# Nanobody swaps against a DUF433 domain-containing protein

Target, a DUF433 domain-containing protein from unclassified Symploca (possibly one domain of it): MSTTQVSIEHISIDPEIRFGKPCIQGTRIAVIDIVNCYLKMEESLEKIAKDYDLSLASVHAAMTYYYDHREELETRRAEGELFALEFAQDNPSLLQEKLRKFKSK

Starting nanobody: QVQLVESGGGLVQAGGSLTLSCVASGRTDDVYVTGWFRQAPGKEREFVAAIHALRQISNYADSVKGRFTISRDDAKNTVYLQMNSLKPEETAVYYCAASLINYLTSPAEEYNYWGQGTQVTVSS

The predicted pose of the binder on its target:
């Protein structure tokens, strides 16, 4: 008698979707999008599911995937944030001009 | 890089209706929010409405609630602003804008990409 491992398939990776980020299967909704809603914005998983028109199972699967790959996903998030900061530092006149053009004050 | 092109502006009588379109192209995968702003001569640019690219949520300025509807067509990469019961004071250049911030937002400085604008003129 042996243990049968059950796979729960809600997450996929397609290199042509969201730059290869893990996403809810069949959508462009990335795991990190759901994580940010839950952990940063402190929305309930029920609200997240409703607003994305996703099953609660898919939303929980995204959180499970995140916790199983937390170090990798947090490293990638931090690298993206550092890139955005370096881009702003490297292009200050363009950013300042856009802010001035569209900002009332 | 994201390019936004507005269309559908024009002259309309007060009480009339008009639909604006915003077509997005380029690297749109990380655009989370598309918004509409407007600027009348001599006034500050003001928020009108915003819609999330993936979530079923939108937000409106109080002055347009119930009269304006923002929607999207993902297949065409297009966001629409349906404007009903238009008032002369809504004469302005209307701008489409896109944000990389993953929540609905109204301050213009939180929008990263802007279209060139389309003129809406509401006559008495």
């Amino acid at each position: 008698m042996s243990t049968t491992q059950v796979s729960i398939e809600h997450i996929s990776i397609d290199p042509e979707i969201r730059f290869g980020k893990p996403c809810i299967q069949g959508t462009r909704i990335a795991v990190i999008d759901i994580v940010n809603c839950y952990l940063k914005m402190e929305e309930s998983l029920e609200k997240i599911a409703k607003d994305y028109d996703l099953s609660l199972a898919s939303v929980h699967a995204a959180m499970t995937y995140y916790y199983d790959h937390r170090e990798e996903l947090e490293t990638r998030r931090a690298e993206g944030e550092l890139f955005a900061l370096e881009f702003a530092q490297d292009n200050p006149s363009l950013l300042q001009e856009k802010l001035r053009k569209f900002k009332s004050k | 890089q994201v390019q936004l092109v507005e269309s559908g502006g024009g002259l309309v009588q007060a009480g009339g209706s008009l639909t604006l379109s915003c077509v997005a192209s380029g690297r749109t995968d990380d655009v989370y929010v598309t918004g509409w702003f407007r600027q009348a001569p001599g006034k500050e640019r003001e928020f009108v409405a915003a819609i999330h690219a993936l979530r079923q949520i939108s937000n409106y300025a109080d002055s347009v609630k119930g009269r304006f509807t923002i929607s999207r067509d993902d297949a065409k990469n297009t966001v629409y602003l349906q404007m009903n019961s238009l008032k002369p004071e809504e004469t302005a250049v209307y701008y489409c804008a896109a944000s990389l911030i993953n929540y609905l937002t109204s301050p213009a400085e939180e929008y990263n990409y802007w279209g060139q604008g389309t003129q809406v003129t509401v006559s008495s």

The site has a basic patch (target R18, K21 and R28) beside F19, and an acidic side (D33, E43, D51 and D53) around Y52. The nanobody initially meets the former mainly with CDR1 and the latter mainly with CDR2.

All structures here are computer models, and binding effects are predicted from them rather than measured. Numbering is sequential along each chain. Swaps are always in the binder, and each candidate is compared with the template, the best design so far.

## I57R/N102D/A108P

Predicted binding strength for I57R/N102D/A108P is lower than for the template. Binder I57 in CDR2 rests against target D51. In CDR3, N102 grazes target D33, C37 and Y52, while A108 has no steady partner. The candidate cannot be placed reliably, leaving the cause unclear.

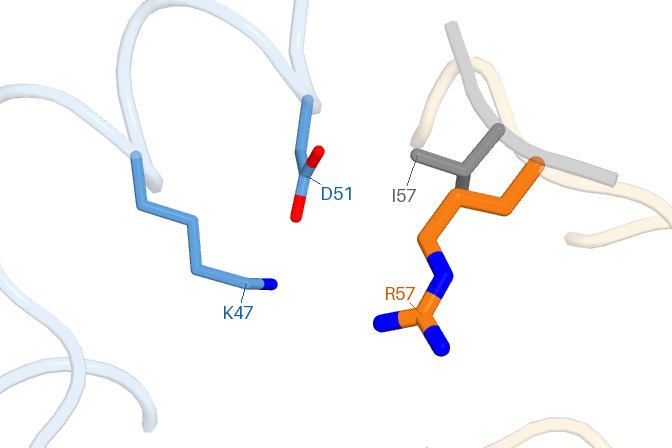
I57R near target K47 and D51, with the old side chain gray, the new one orange and target residues blue. These views use one predicted model apiece and draw its polar contacts as dashes; the text follows the consensus of the predictions, so the two can differ.

## D29Y/R55L

D29Y/R55L appears very detrimental to predicted binding. Binder D29 in CDR1 hydrogen-bonds to target R18 and pairs with R28, while binder R55 forms salt bridges with target E43 and D51. No dependable pose emerges, perhaps because both charges disappear together.

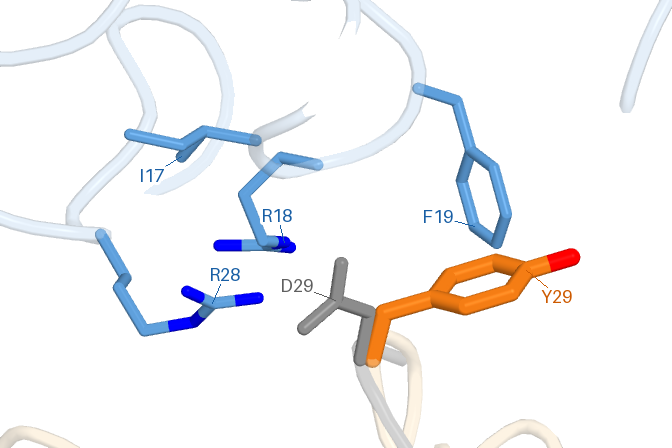
D29Y, overlaid on the earlier pose, with target R18, F19 and R28.

## L54I/Q56P

Once L54I/Q56P is made, the binder is expected to grip far more loosely. Binder L54 in CDR2 lies against target R28, I29 and Y52, and Q56 makes a backbone hydrogen bond with target D51. The new arrangement is uncertain, but proline lacks a backbone NH and may disrupt that bond.

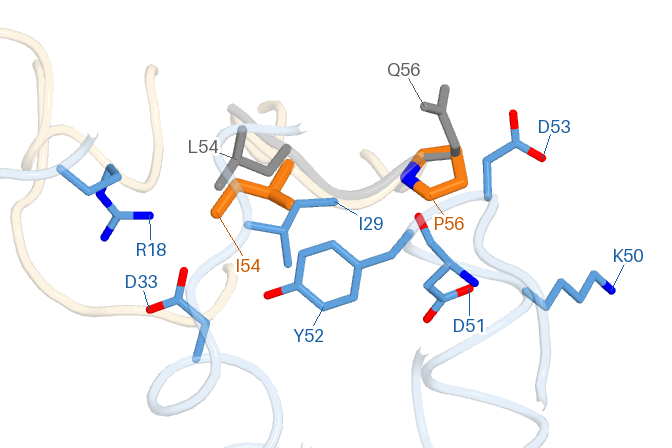
L54I/Q56P, overlaid on the earlier pose, with target I29, D51 and Y52.

## T34V/Q56N/Y103T

Computed binding strength for T34V/Q56N/Y103T is about level with the template. Binder position 34 has no steady target contact either way. N56 keeps the backbone bond to target D51, and T103 only brushes target M41, where Y103 packs. That CDR3 packing seems dispensable. The starting design remains the template.

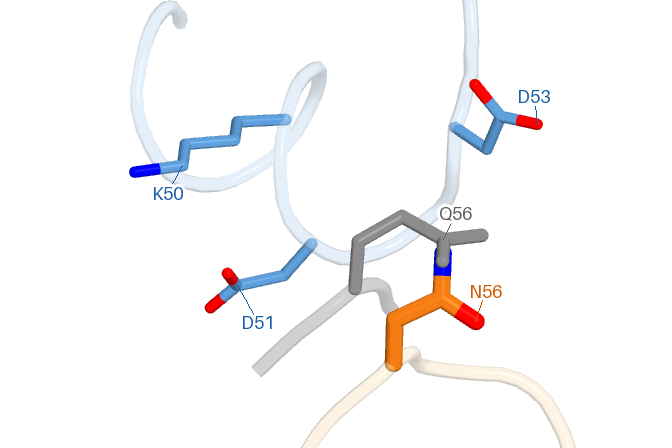
Q56N with target K50, D51 and D53.

## R27E/R55F

R27E/R55F appears strongly harmful to modelled binding. Binder R27 in CDR1 leans on target F19. Phenylalanine at binder 55 cannot replace the salt bridges to target E43 and D51, and E27 adds acid near the basic patch. Without a credible pose, their effects cannot be separated.

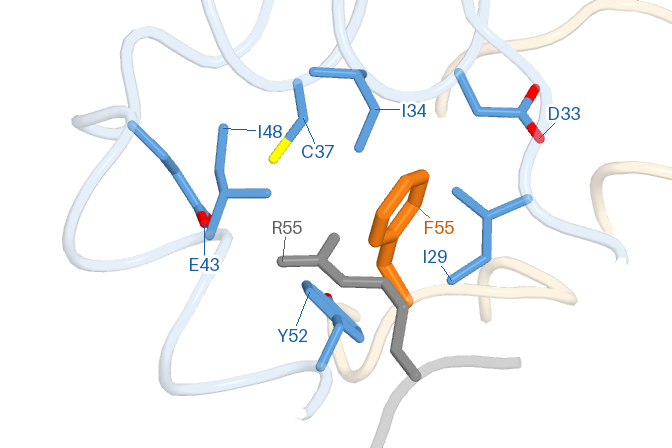
R55F with target C37, E43 and Y52.

## L54V/R55Y/Q56E

With L54V/R55Y/Q56E, the predicted grip is much looser, and no convincing complex forms. Valine shortens the side chain lying on target Y52. The other swaps remove a positive charge and add a negative one beside target D51, which probably suits this acidic surface poorly.

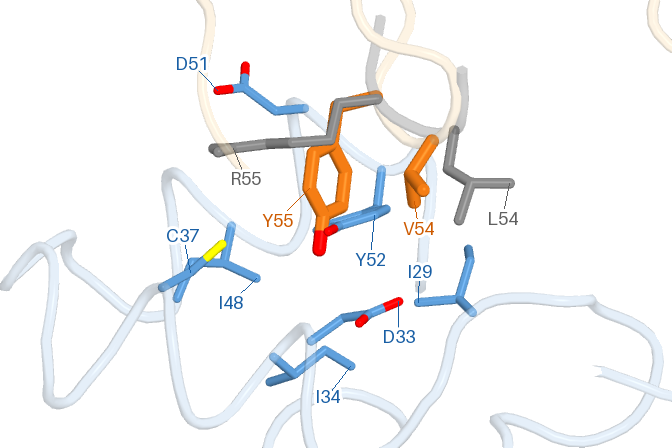
L54V/R55Y, overlaid on the earlier pose, with target I29, D51 and Y52.

## L54F/R55K/N102D

Predicted binding strength for L54F/R55K/N102D is higher than for the template. The pose shifts, and binder F54 packs against target R18, R28 and Y52, trading I29 for R18. An aromatic ring can lie favorably against arginines, which may explain the gain, though no swap is isolated.

There are apparent costs. Binder K55 stays against target D51 and Y52 without the old salt bridges, and D102 sits near the like-charged target D33. Binder D30 loses its salt bridges to target R18 and K21, and Y103 leaves target M41. This candidate becomes the template.

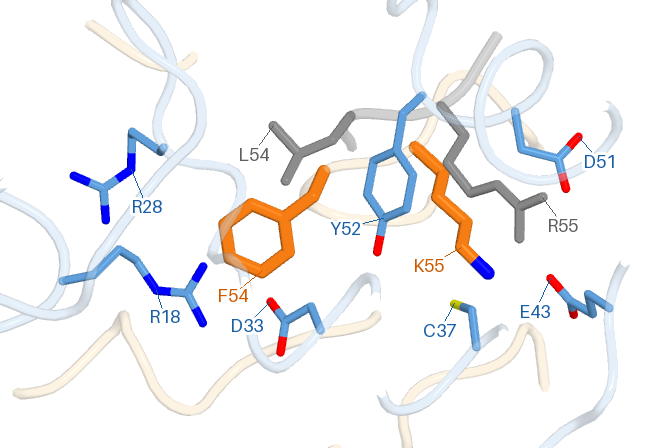
L54F/R55K with target R18, R28, D51 and Y52.

## D29V/Q56R

D29V/Q56R appears beneficial to predicted binding. Binder R56 keeps the backbone bond to target D51 and adds packing and a salt bridge with D53, a plausible source of the gain. Binder V29 only skims target F19, giving up D29's packing on R18 and salt bridge with R28.

The pose shifts again: binder D30 regains its salt bridge to target R18, while binder R27 approaches the like-charged target R28. Both swaps carry forward into the new template.

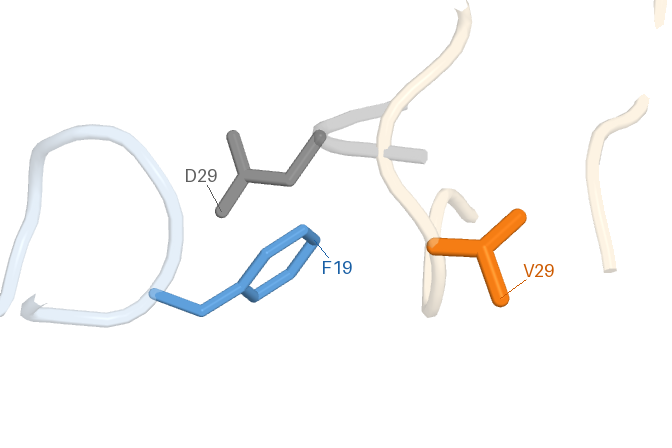
D29V near target F19, with the old binder overlaid on the new pose.

## P107S/A108P

Once P107S/A108P is made, the modelled grip is far looser, with no trustworthy pose. Neither CDR3 position steadily touches the target in the template, so contacts do not explain this. Moving the proline may reshape the loop.

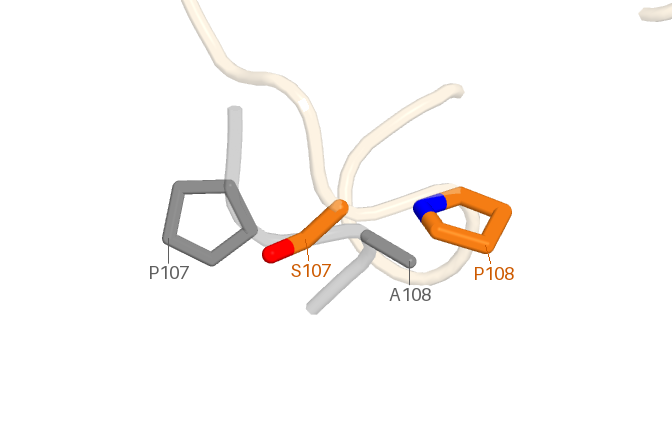
P107S/A108P, with no target residue close enough to draw.

## D30E/Y32H/F54I

Computed binding strength for D30E/Y32H/F54I is far below the template's. Binder D30 now pairs with both target R18 and K21, and Y32 hydrogen-bonds to target R18 and D33. The new geometry is unresolved, but changing their reach while removing the F54 ring could disturb three contacts around target R18.

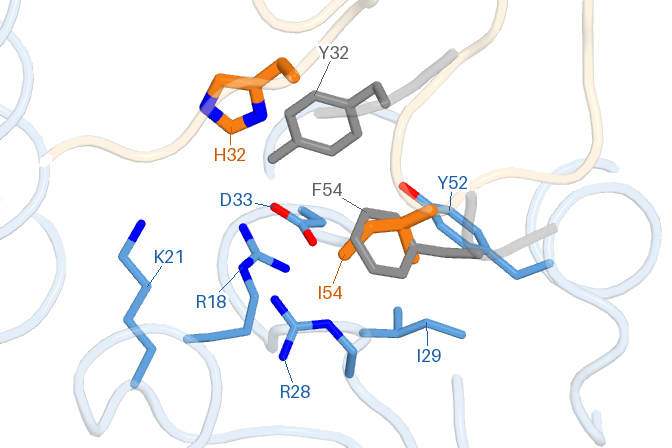
Y32H/F54I with target R18, R28, D33 and Y52.

## Y32T/F54Y

Y32T/F54Y appears highly detrimental to computed binding, and the binder finds no clear placement. Threonine is probably too short to span target R18 and D33 as binder Y32 does. Y54 keeps a ring, but its hydroxyl may fit poorly among target R18, R28 and Y52.

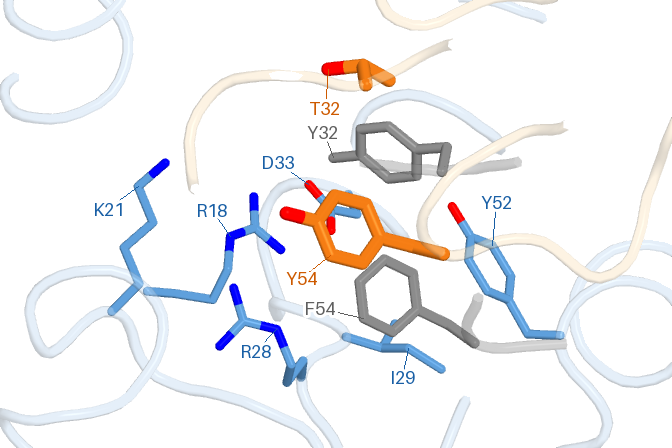
Y32T/F54Y with target R18, R28, D33 and Y52.

## K55P/R56N

With K55P/R56N, the binder is predicted to hold much more loosely, in no well-defined pose. Proline replaces the long side chain lying on target D51 and Y52 and constrains CDR2. Asparagine at binder 56, tolerated on the starting design, cannot supply R56's salt bridge to target D53.

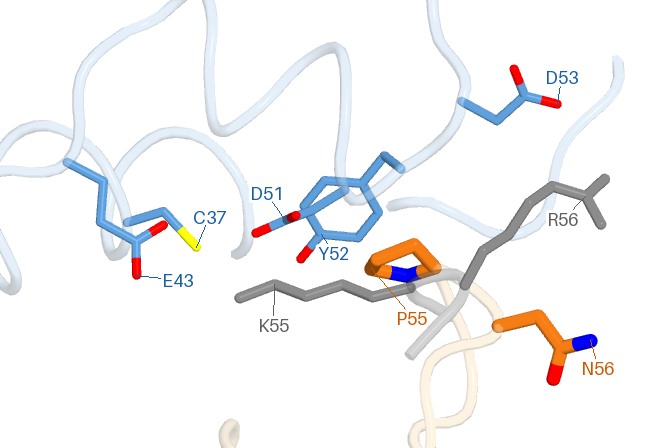
K55P/R56N, overlaid on the earlier pose, with target D51, Y52 and D53.

## F54L/R56N/D102N

Predicted binding strength for F54L/R56N/D102N is much lower than for the template, and the pose is unreliable. N102 removes the like charge near target D33, but any relief seems outweighed by losing the ring against target R18 and R28, the charge facing D53, or both.

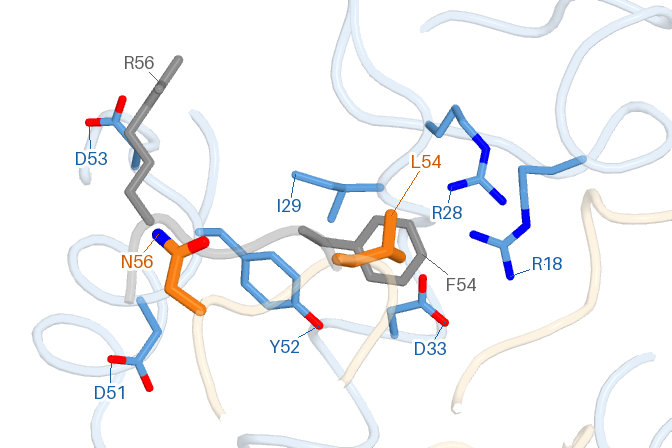
F54L/R56N with target R18, R28, Y52 and D53.

## F54L/K55R

F54L/K55R appears very damaging to predicted binding. Both swaps restore starting residues, yet no pose is dependable. Binder 55, which faces target D51 and Y52, stays positive, so suspicion falls on the missing F54 ring. Arginine may also fit the shifted interface less well than lysine.

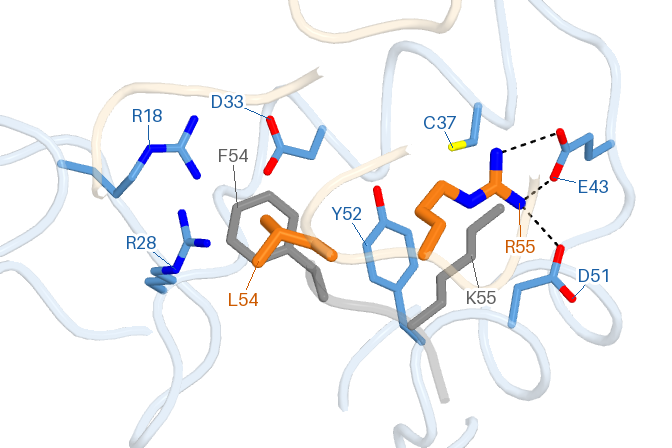
F54L/K55R with target R18, R28, D51 and Y52.

## D30R/F54Y/I57L

Once D30R/F54Y/I57L is made, the expected grip is far weaker, with no settled orientation. Reversing binder D30's charge likely turns attraction to target R18 and K21 into repulsion. F54Y again adds a hydroxyl to a packed ring, while binder I57 has only a glancing contact with target D51 to lose.

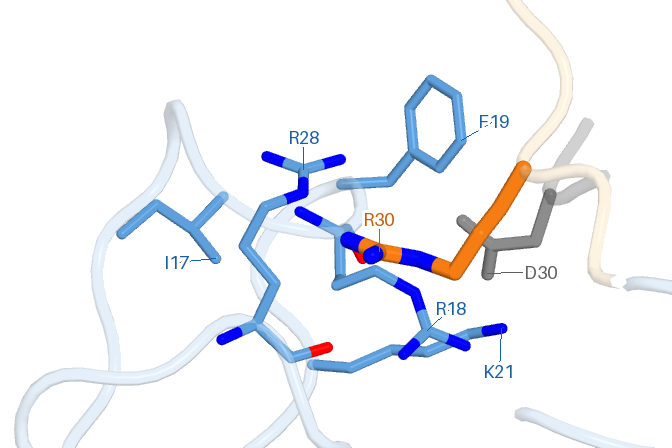
D30R, overlaid on the earlier pose, with target R18, F19 and K21.

## F54L/R56N

Modelled binding strength for F54L/R56N is far lower than for the template, again without a reliable pose. Binder D102 is retained, so the earlier loss with this pair does not require D102N. The ring packing on target R18 and R28, the salt bridge to D53, or both probably matter.

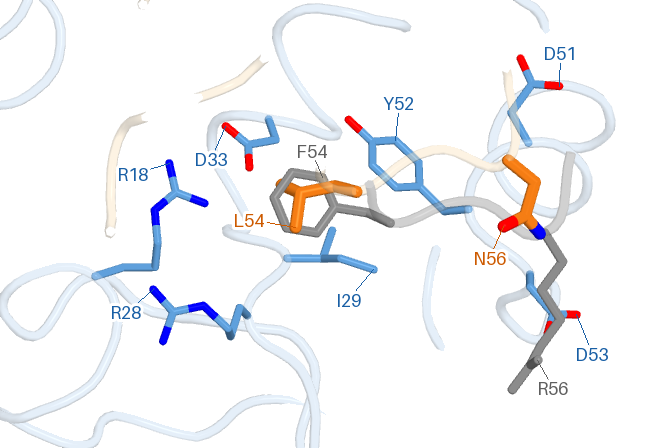
F54L/R56N with target R18, R28, D51 and D53.

## D30E/D102R

D30E/D102R appears severely detrimental to predicted binding, although E30 stays acidic and R102 could in principle pair with target D33. No firm pose shows why. Glutamate may overshoot target R18 and K21, or arginine may crowd the interface.

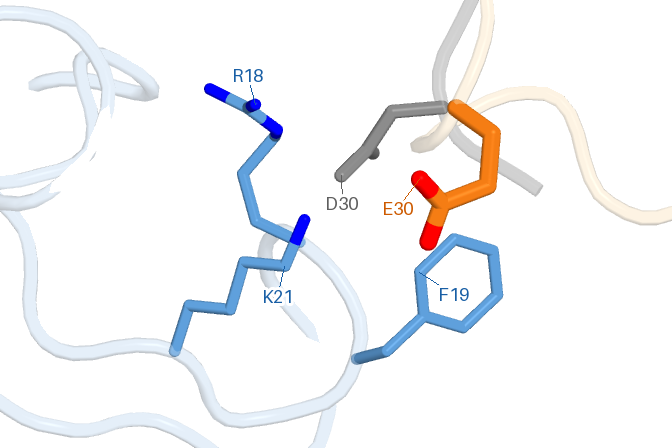
D30E, overlaid on the earlier pose, with target R18, F19 and K21.

## Final design

The best design carries D29V/L54F/R55K/Q56R/N102D: QVQLVESGGGLVQAGGSLTLSCVASGRTVDVYVTGWFRQAPGKEREFVAAIHAFKRISNYADSVKGRFTISRDDAKNTVYLQMNSLKPEETAVYYCAASLIDYLTSPAEEYNYWGQGTQVTVSS

It is predicted to bind far better than the start, with moderate confidence in the interface. Beyond the loops, binder framework residue Q1 packs against target F87.

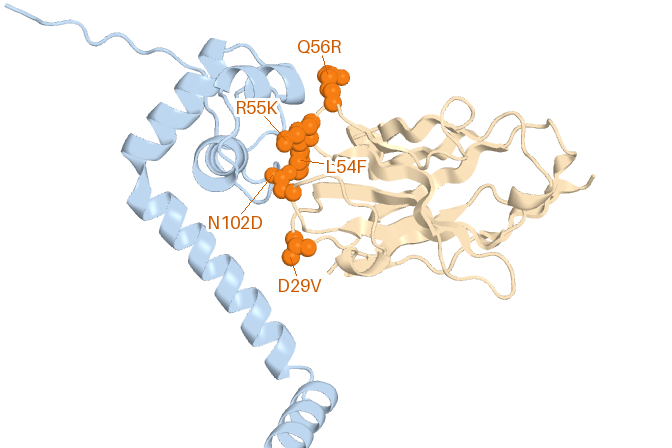
The final complex, with the target pale blue, the binder pale orange and side chains changed from the start as orange spheres.

## What the target wants

The predictions favor an interface carried by binder positions 30, 32 and 54 to 56. In CDR1, that means aspartate at 30 for target R18 and K21, and tyrosine at 32 bridging target R18 and D33. In CDR2, it means phenylalanine at 54 against target R18, R28 and Y52, lysine at 55 along target D51 and Y52, and arginine at 56, bonding to the target's D51 backbone and pairing with D53.

The predictions discourage proline or loss of positive charge at binder 55 and 56, replacing D30, Y32 or F54 even with similar residues, and moving the CDR3 proline. Binder 29 need not be acidic, and D102 is tolerated beside target D33. Every candidate combines swaps, so these single-position preferences remain inferences.